# Mutating a minibinder against a carboxymuconolactone decarboxylase-like protein

The target was a bacterial carboxymuconolactone decarboxylase-like domain-containing protein.

Target sequence: MTDPKKPGIEMRRHVMGDAFVDRALGNATEFTQPLQDFINEHAWGSVWNREGLPLKTRSLITLAALTALKCPQELKGHVRGALNNGCTVEEIREALLHCAVYAGVPAAVVAFRAAQEVIDEYQKPQ

Starting binder sequence: STPEERREKRLEKRVAAEMFKAAAKMTKEQAEALRAELIAMLKSGKLSEEEEVEVKGMRNGVADYLMIEVIDPNGISV

Modelled complex:
């Protein structure tokens, strides 16, 4: 074993940002709490913690899946996550363009629009 | 990390959370102007070490708010 796994919530914060996670947890209700528990355990505590792919690669795969599923709201958070994980704007563009071939141009157009909004904000001076 | 570094991180995060709430009561234009001012303060070279931790927290909180409004404007997230 090379490194101990991060707790799921800590991996989620690392990729998606503290404010994103705080809002998700703060918005949880009795009805939705089991879904948040599942996400933290099985996505962030499990798959995202595996060493078999770099975090930036996992982000690009995630963007492709969300493009194909036509989930632009979830895509926007993961565009920020991809940038946090070291993906370049060019790498994100290439991944979404690839989806135009295999998931269809309309899905890619929706994804490009959503991604552009996040990229514009991410690139503002800090 | 040292105990002092951990204390500064905790303070920075607490200030960010407070400023996030404050930014949510501003217009987008006001929040963007405040972020620009905080960035300028951090670049000024005129802040003490303690002041720098606090101003970083405030900058981060405003920036966090502005990004979250892009990602999740309706307050729905997964």

All structures and outcomes here were predicted computationally, and none was checked by experiment.

## Helix 3 and helix 1

The first variant combined Asp64Gln and Val70Ala in the binder's third helix. Asp64 had rested on target Ala19, while Val70 lay against target Glu117, Val118 and Glu121 and made a backbone hydrogen bond to Lys76. The pair was predicted to be strongly unfavorable for binding, so the starting design remained the reference, the best design so far. The binder could no longer be placed reliably, leaving no contacts to inspect and no way to divide the blame.

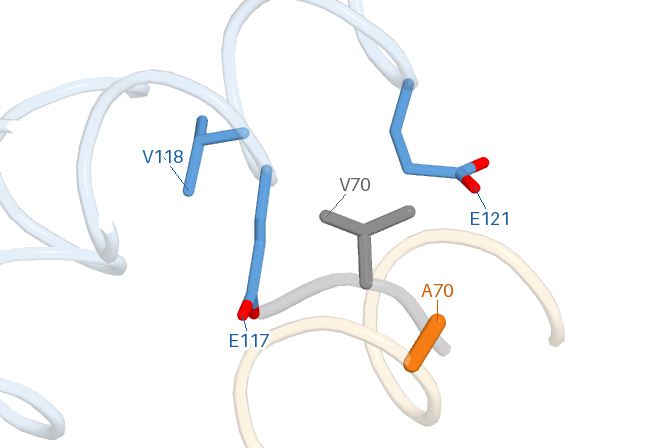
Val70Ala, with the old side chain in gray, the new one in orange, and target Glu117, Val118 and Glu121 in blue. Throughout, dashed lines are the polar contacts of just the one model drawn; the discussion ignores those that don't recur across predictions.

Val70Leu lengthened that same valine beside target Glu117, Val118 and Glu121. Against the reference, predicted binding came out worse. Leucine kept those neighbors, but its backbone hydrogen bond went to target Gln73 instead of Lys76, and binder Asn74 replaced Gly75 as the partner of target Asn27. The longer side chain probably shifted the end of the helix and the loop beyond it.

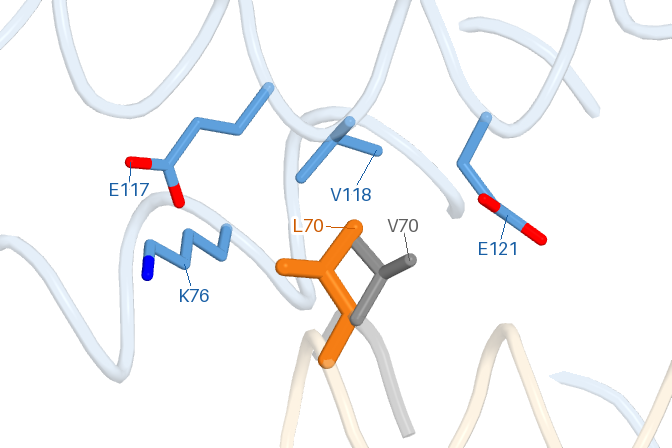
Val70Leu beside target Lys76, Glu117, Val118 and Glu121.

Asp64Ala was paired with Met67Tyr. The aspartate had touched target Ala19, and the methionine, a turn along helix 3, sat among target Arg80, Val118, Glu121 and Tyr122. In this binder, the two mutations sharply reduced predicted binding. No dependable binding arrangement emerged. A rigid ring may not fit where a flexible methionine did, although losing the aspartate could also have been responsible.

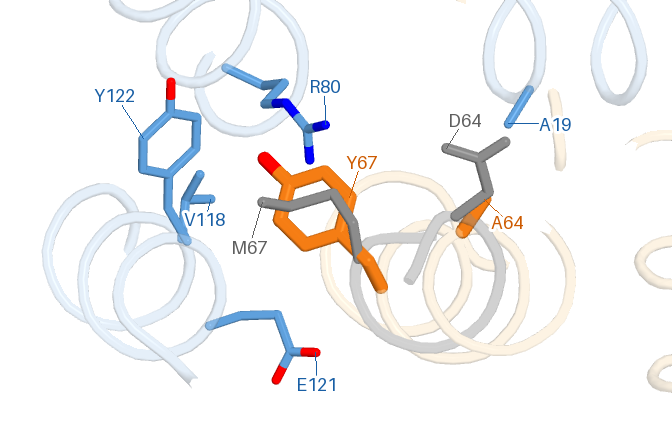
Met67Tyr and Asp64Ala with target Ala19, Arg80, Val118, Glu121 and Tyr122.

On helix 1, Lys13Arg replaced a lysine that formed a salt bridge with target Asp18. The computed outcome was about flat for binding, and the reference kept its lysine. Arginine made the same bridge, suggesting that either long, positively charged side chain could serve.

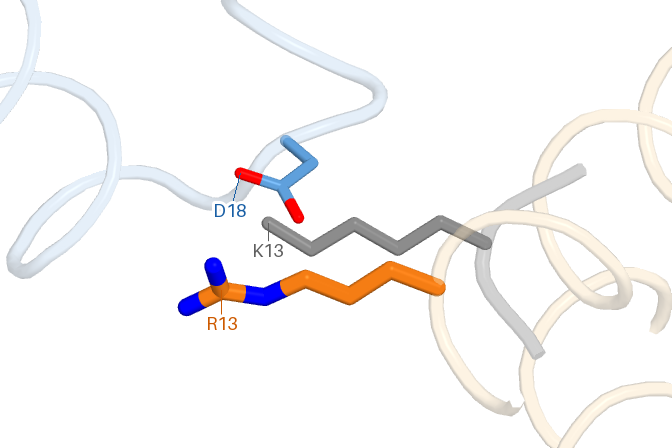
Lys13Arg next to target Asp18.

## Helix 2, helix 3 and the C-terminal loop

Glu32Ala on helix 2 came with Asp72Gly in the loop. Glu32 had formed a salt bridge with target Lys124 while lying near the like charge of Glu121, and Asp72 had a backbone hydrogen bond to target Arg23. For this pair, predicted binding was lower. Ala32 made no lasting contact, whereas Gly72 kept the backbone bond. Binder Ser77 gained a hydrogen bond to target Arg12, but binder Glu69 and Gly75 let go of target Arg23 and Asn27, respectively. Either the missing bridge to Lys124 or a floppier loop could have contributed.

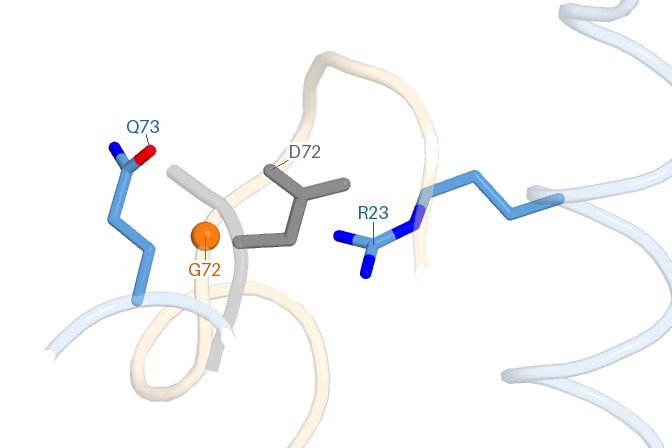
Asp72Gly with target Arg23 and Gln73.

Leu66Val on helix 3 and Pro73Gln in the loop changed residues that only grazed target Glu121 and target Gln73, respectively. With both made, the binder was expected to bind worse. Val66 now packed against target Glu121, the new glutamine stayed peripheral, and binder Arg35 and Ser77 gained hydrogen bonds to target Pro125 and Arg12. These gains did not explain the decline. Valine's weaker helix preference or the loss of proline's rigidity might have been the cost.

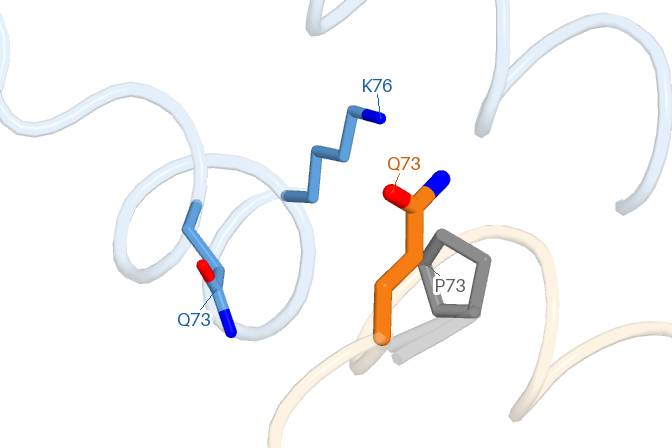
Binder Pro73Gln near target Gln73 and Lys76.

Leu66Lys was combined with Ser77His. The leucine had brushed target Glu121, and the loop serine had glancing contacts with target Phe20, Ala24 and Gln36. The combination was modelled as unfavorable for binding. Lys66 lay near the like charge of target Lys124, the salt bridge from binder Glu32 to that lysine disappeared, and His77 scarcely reached target Asn27. Repulsion was a plausible cause, though the histidine's share could not be separated.

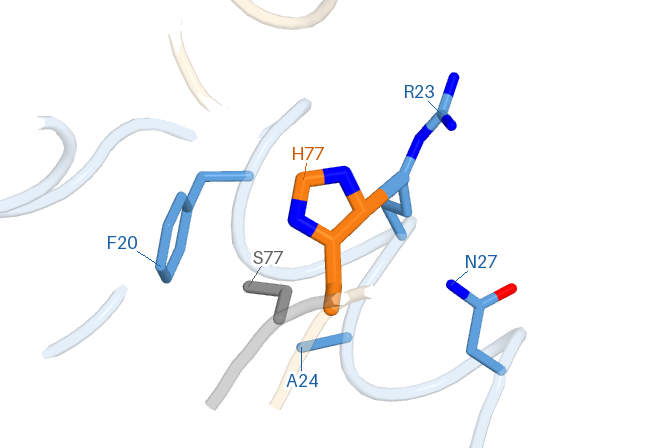
Ser77His with target Phe20, Arg23, Ala24 and Asn27.

Arg35His and Ile68Val were made together. Arg35, on helix 2, had a salt bridge to target Glu121 and lay against Lys124 despite their like charges; Ile68, on helix 3, covered target Ala19, Phe20 and Arg23. Compared with the reference, predicted binding was worse. His35 only skimmed target Pro125 and Gln126, Val68 no longer reached target Phe20, and binder Lys13 lost its bridge to target Asp18. Both shorter side chains gave up interactions, so either might have mattered.

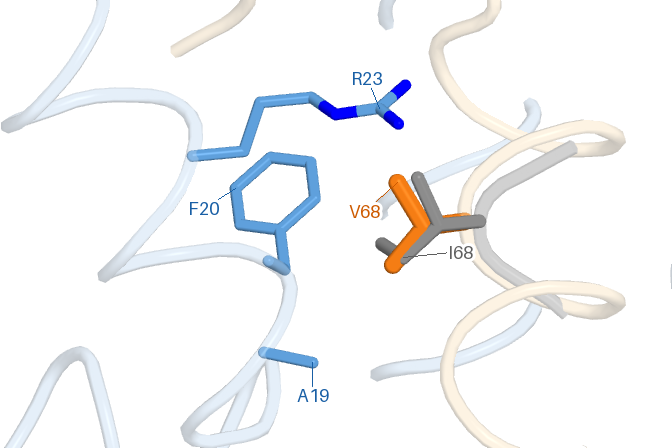
Ile68Val against target Ala19, Phe20 and Arg23.

## Facing the target's C-terminal helix and tail

Met67Leu and Val70Leu put leucines at two binder positions that shared target Val118 and Glu121 as neighbors. In this binder, they greatly reduced predicted binding, and the complex had no trustworthy pose. Because Val70Leu alone had done less harm, Met67Leu appeared to add to the damage, at least in this combination. A branched side chain may fit poorly in the space that methionine occupied.

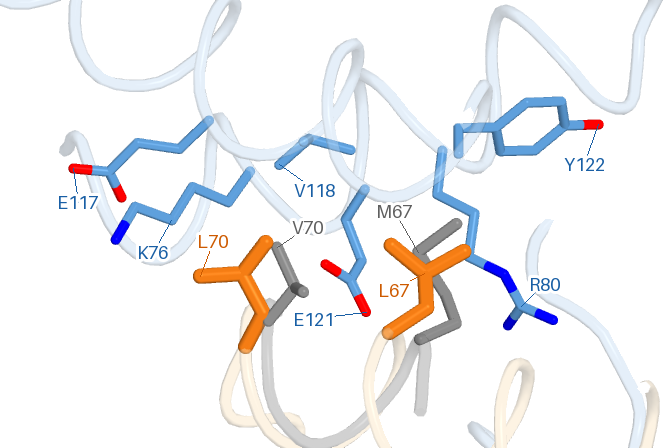
Val70Leu and Met67Leu among target Lys76, Arg80, Glu117, Val118, Glu121 and Tyr122.

Ile39Met accompanied Met67Trp. Ile39, on helix 2, had leaned on target Gln126, and Met67 on target Arg80, Val118, Glu121 and Tyr122. For this variant, computed binding was far lower. Tryptophan kept the methionine's neighbors and Met39 added target Pro125, but binder Lys13 and Phe20 lost target Asp18 and Ala19, and binder Arg35 stopped packing against target Lys124. The bulky indole may have tilted helix 1 away, though its effect was not isolated.

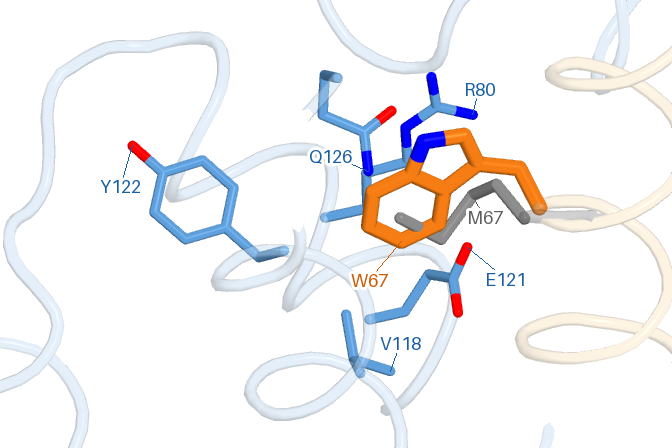
Met67Trp with target Arg80, Val118, Glu121, Tyr122 and Gln126.

Arg59Phe replaced a helix 3 arginine that hardly met target Gln126. With this mutation, the binder was expected to bind worse. The ring settled against Gln126, and binder Ile39 gained contact with target Pro125, so the contacts offered no explanation. A hydrophobic group may simply be a poor substitute for a charge at this edge of the interface.

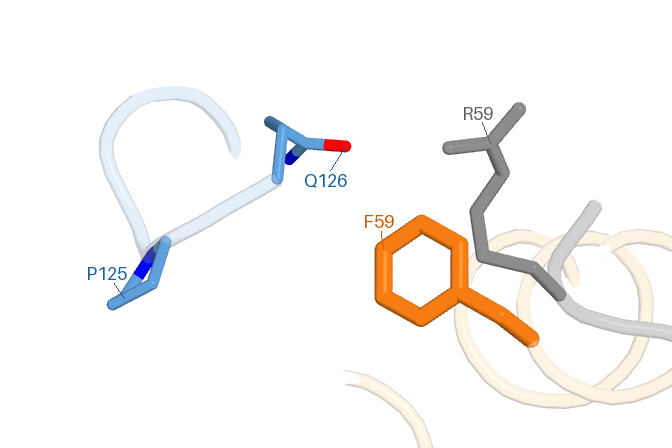
Arg59Phe near target Pro125 and Gln126.

Glu32Lys reversed the charge of the binder glutamate that bridged to target Lys124 and sat near target Glu121. Computed against the reference, the outcome was negative for binding. The lysine found no steady partner, not even Glu121. In the loop, binder Ser77 gained a hydrogen bond to target Gln73, and binder Val78 left target Glu74. Together with the earlier variant containing Glu32Ala, this suggested that the salt bridge was worth the nearby repulsion.

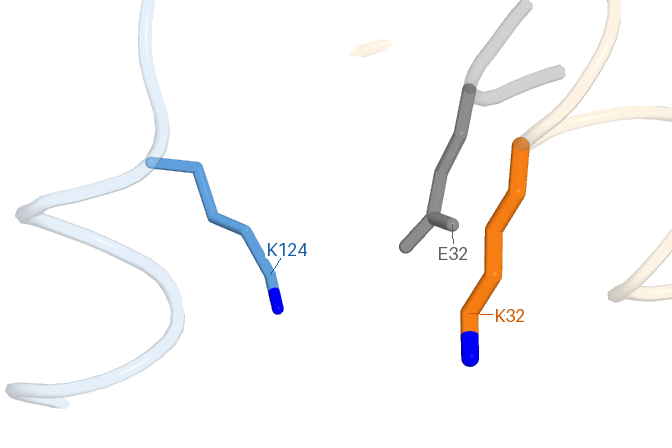
Glu32Lys beside target Lys124.

## Facing the target's N-terminal region

Glu69Gln on helix 3 was paired with Val78Leu at the binder's C terminus. Glu69 had a salt bridge to target Arg23, while Val78 had a backbone hydrogen bond to target Arg12 and rested on Glu74. The pair was predicted to be favorable for binding and became the new reference. Leu78 lay against target Thr32, and binder Ile39 gained target Pro125. Gln69 only grazed target Arg23, which also lost its backbone bond with binder Asp72. The larger leucine may have found a better seat for the tail, but neither mutation was tested alone.

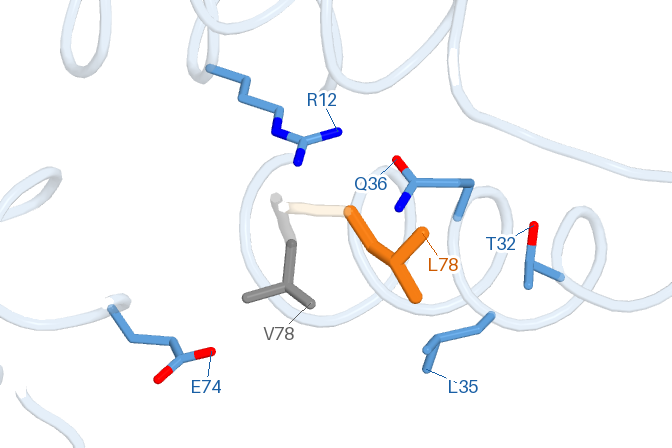
Val78Leu with target Arg12, Thr32, Leu35, Gln36 and Glu74.

On that background, Phe20Val shrank the binder's helix 1 residue that lay against target Ala19. Set against the reference, predicted binding was better, and this mutation too was carried forward. Valine kept the Ala19 contact, binder Asp64 gained a hydrogen bond to that alanine's backbone, and binder Gln69 and Asp72 gained hydrogen bonds to target Arg23. Removing the ring probably let helix 3 and the loop settle more closely onto the target.

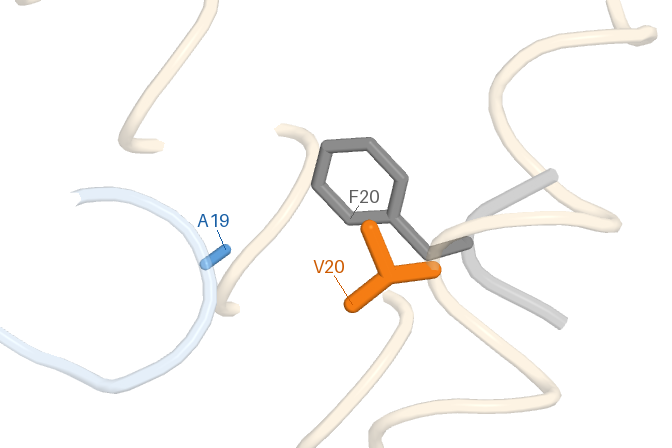
Binder Phe20Val against target Ala19.

## Helices 2 and 3, at the rim and the center

Lys43Asn changed a helix 2 lysine that only just reached target Gln126. In this binder, it did not appreciably alter predicted binding, and it was not retained. Asparagine made no persistent target contact, consistent with a position that contributed little to the interface.

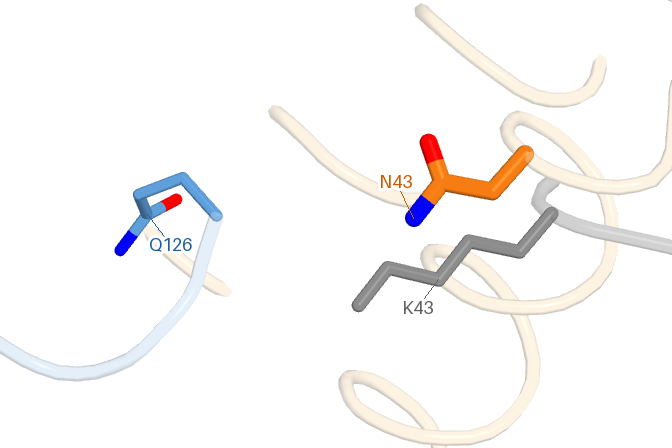
Lys43Asn near target Gln126.

Asp64Asn removed a charge from helix 3 while preserving the shape. In the current reference, Asp64 touched target Ala19, hydrogen-bonded to its backbone and formed a salt bridge with target Arg80. For this mutation, modelled binding was lower. Asparagine still touched Ala19 but lost the backbone bond, and it held Arg80 by a hydrogen bond only. Binder Val20 also lost target Ala19, and binder Gln69 its bond to target Arg23. The carboxylate seemed to tie two parts of the target surface together, which fitted the poor results of the pairs containing glutamine or alanine here.

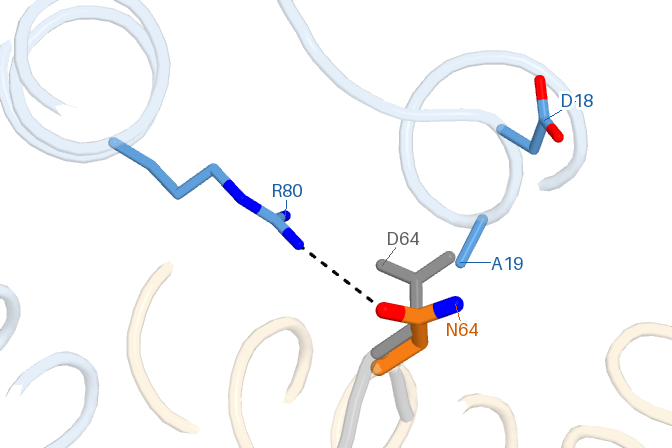
Asp64Asn with target Asp18, Ala19 and Arg80.

Arg59Asn put a small polar residue in place of the helix 3 arginine that skirted target Gln126. With this change, the binder was expected to bind worse. Asparagine remained just as peripheral. Binder Arg35 gained hydrogen bonds to target Pro125 and Gln126, while binder Gln69 lost its bond to target Arg23, a mixed picture with no clear cause. Since phenylalanine had also fared worse, arginine may have helped through its charge or by stabilizing the helix.

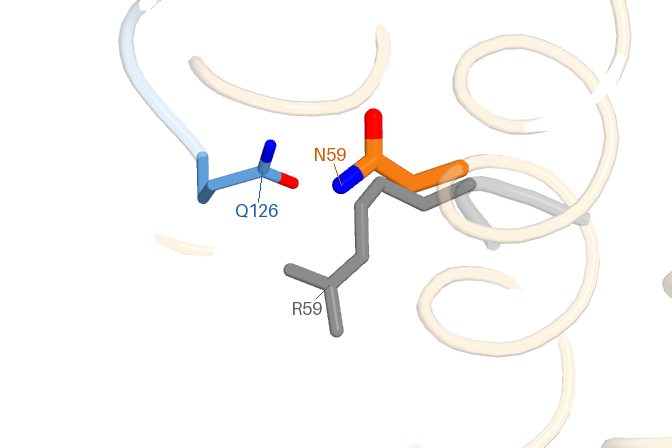
Arg59Asn beside target Gln126.

Ile39Tyr enlarged the helix 2 residue resting on target Pro125 and Gln126. It was predicted to be unfavorable for binding. Tyrosine kept both neighbors, and binder Arg59 gained a hydrogen bond to the backbone of target Gln126, so the contacts did not account for the loss. The end of the target chain may offer too little surface to bury a ring.

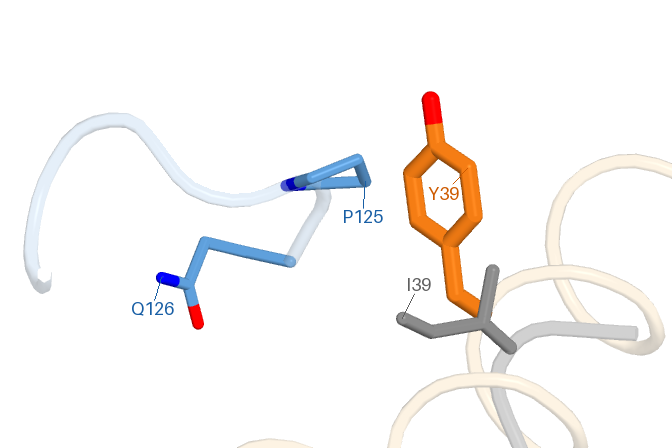
Ile39Tyr against target Pro125 and Gln126.

Ile71Leu moved the branch point of a side chain at the end of helix 3, nestled among target Phe20, Lys76, Gly77 and Arg80. The computed outcome against the reference was negative for binding. Leucine exchanged target Phe20 for Val118, and binder Gln69 and Asp72 lost their hydrogen bonds to target Arg23, although Asp72 now packed against it. Isoleucine's shape probably mattered for reaching Phe20 and positioning the adjoining loop.

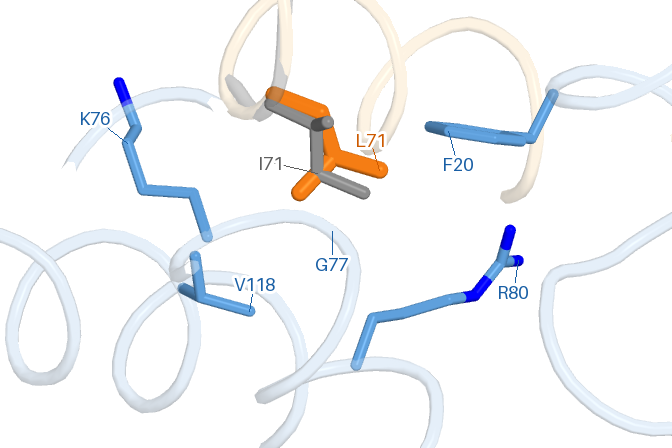
Ile71Leu among target Phe20, Lys76, Gly77 and Arg80.

## The interface as a whole

The best design carried Phe20Val, Glu69Gln and Val78Leu. It was predicted to bind far better than the starting design, with a confidently modelled interface.

Final binder sequence: STPEERREKRLEKRVAAEMVKAAAKMTKEQAEALRAELIAMLKSGKLSEEEEVEVKGMRNGVADYLMIQVIDPNGISL

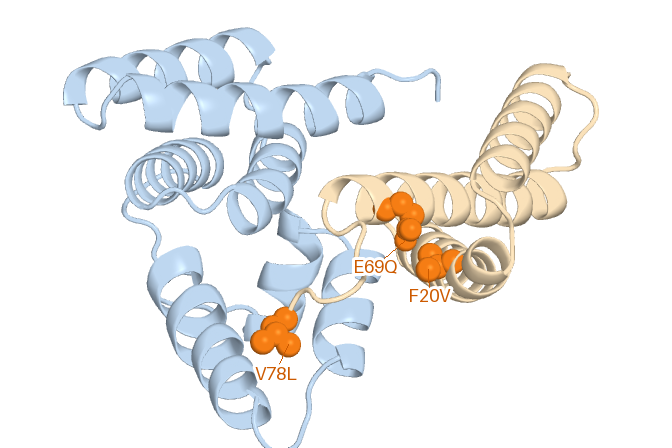
The whole final complex, with the target in pale blue, the binder in pale orange and the side chains changed by Phe20Val, Glu69Gln and Val78Leu as orange spheres.

The predictions favored an interface carried by closely fitted hydrophobic side chains on binder helix 3. Met67 and Val70 faced the target surface around Val118 and Glu121, while Ile68 and Ile71 met target Phe20. Shape appeared to count, since even leucine was worse at position 70 or 71. Every variant that replaced Met67 was far worse, though each carried a second mutation.

Around that core, they favored acids at binder positions 64 and 32, opposite target Arg80 and Lys124. Binder Arg35 supplied a salt bridge to target Glu121, and either lysine or arginine at binder position 13 served target Asp18. Valine was preferred to phenylalanine at binder position 20, against target Ala19. Neutral Gln69 and the larger Leu78 were favored as a pair. In the final model, the glutamine hydrogen-bonded to target Arg23, and the leucine lay on target Leu35 with a backbone bond to Arg12.

The predictions argued against reshaping the helix 3 core, neutralizing binder Asp64, reversing the charge of Glu32, or replacing Arg59. They also disfavored aromatic rings at binder positions 39 and 59, where extra contacts with the target's tail came with weaker predicted binding.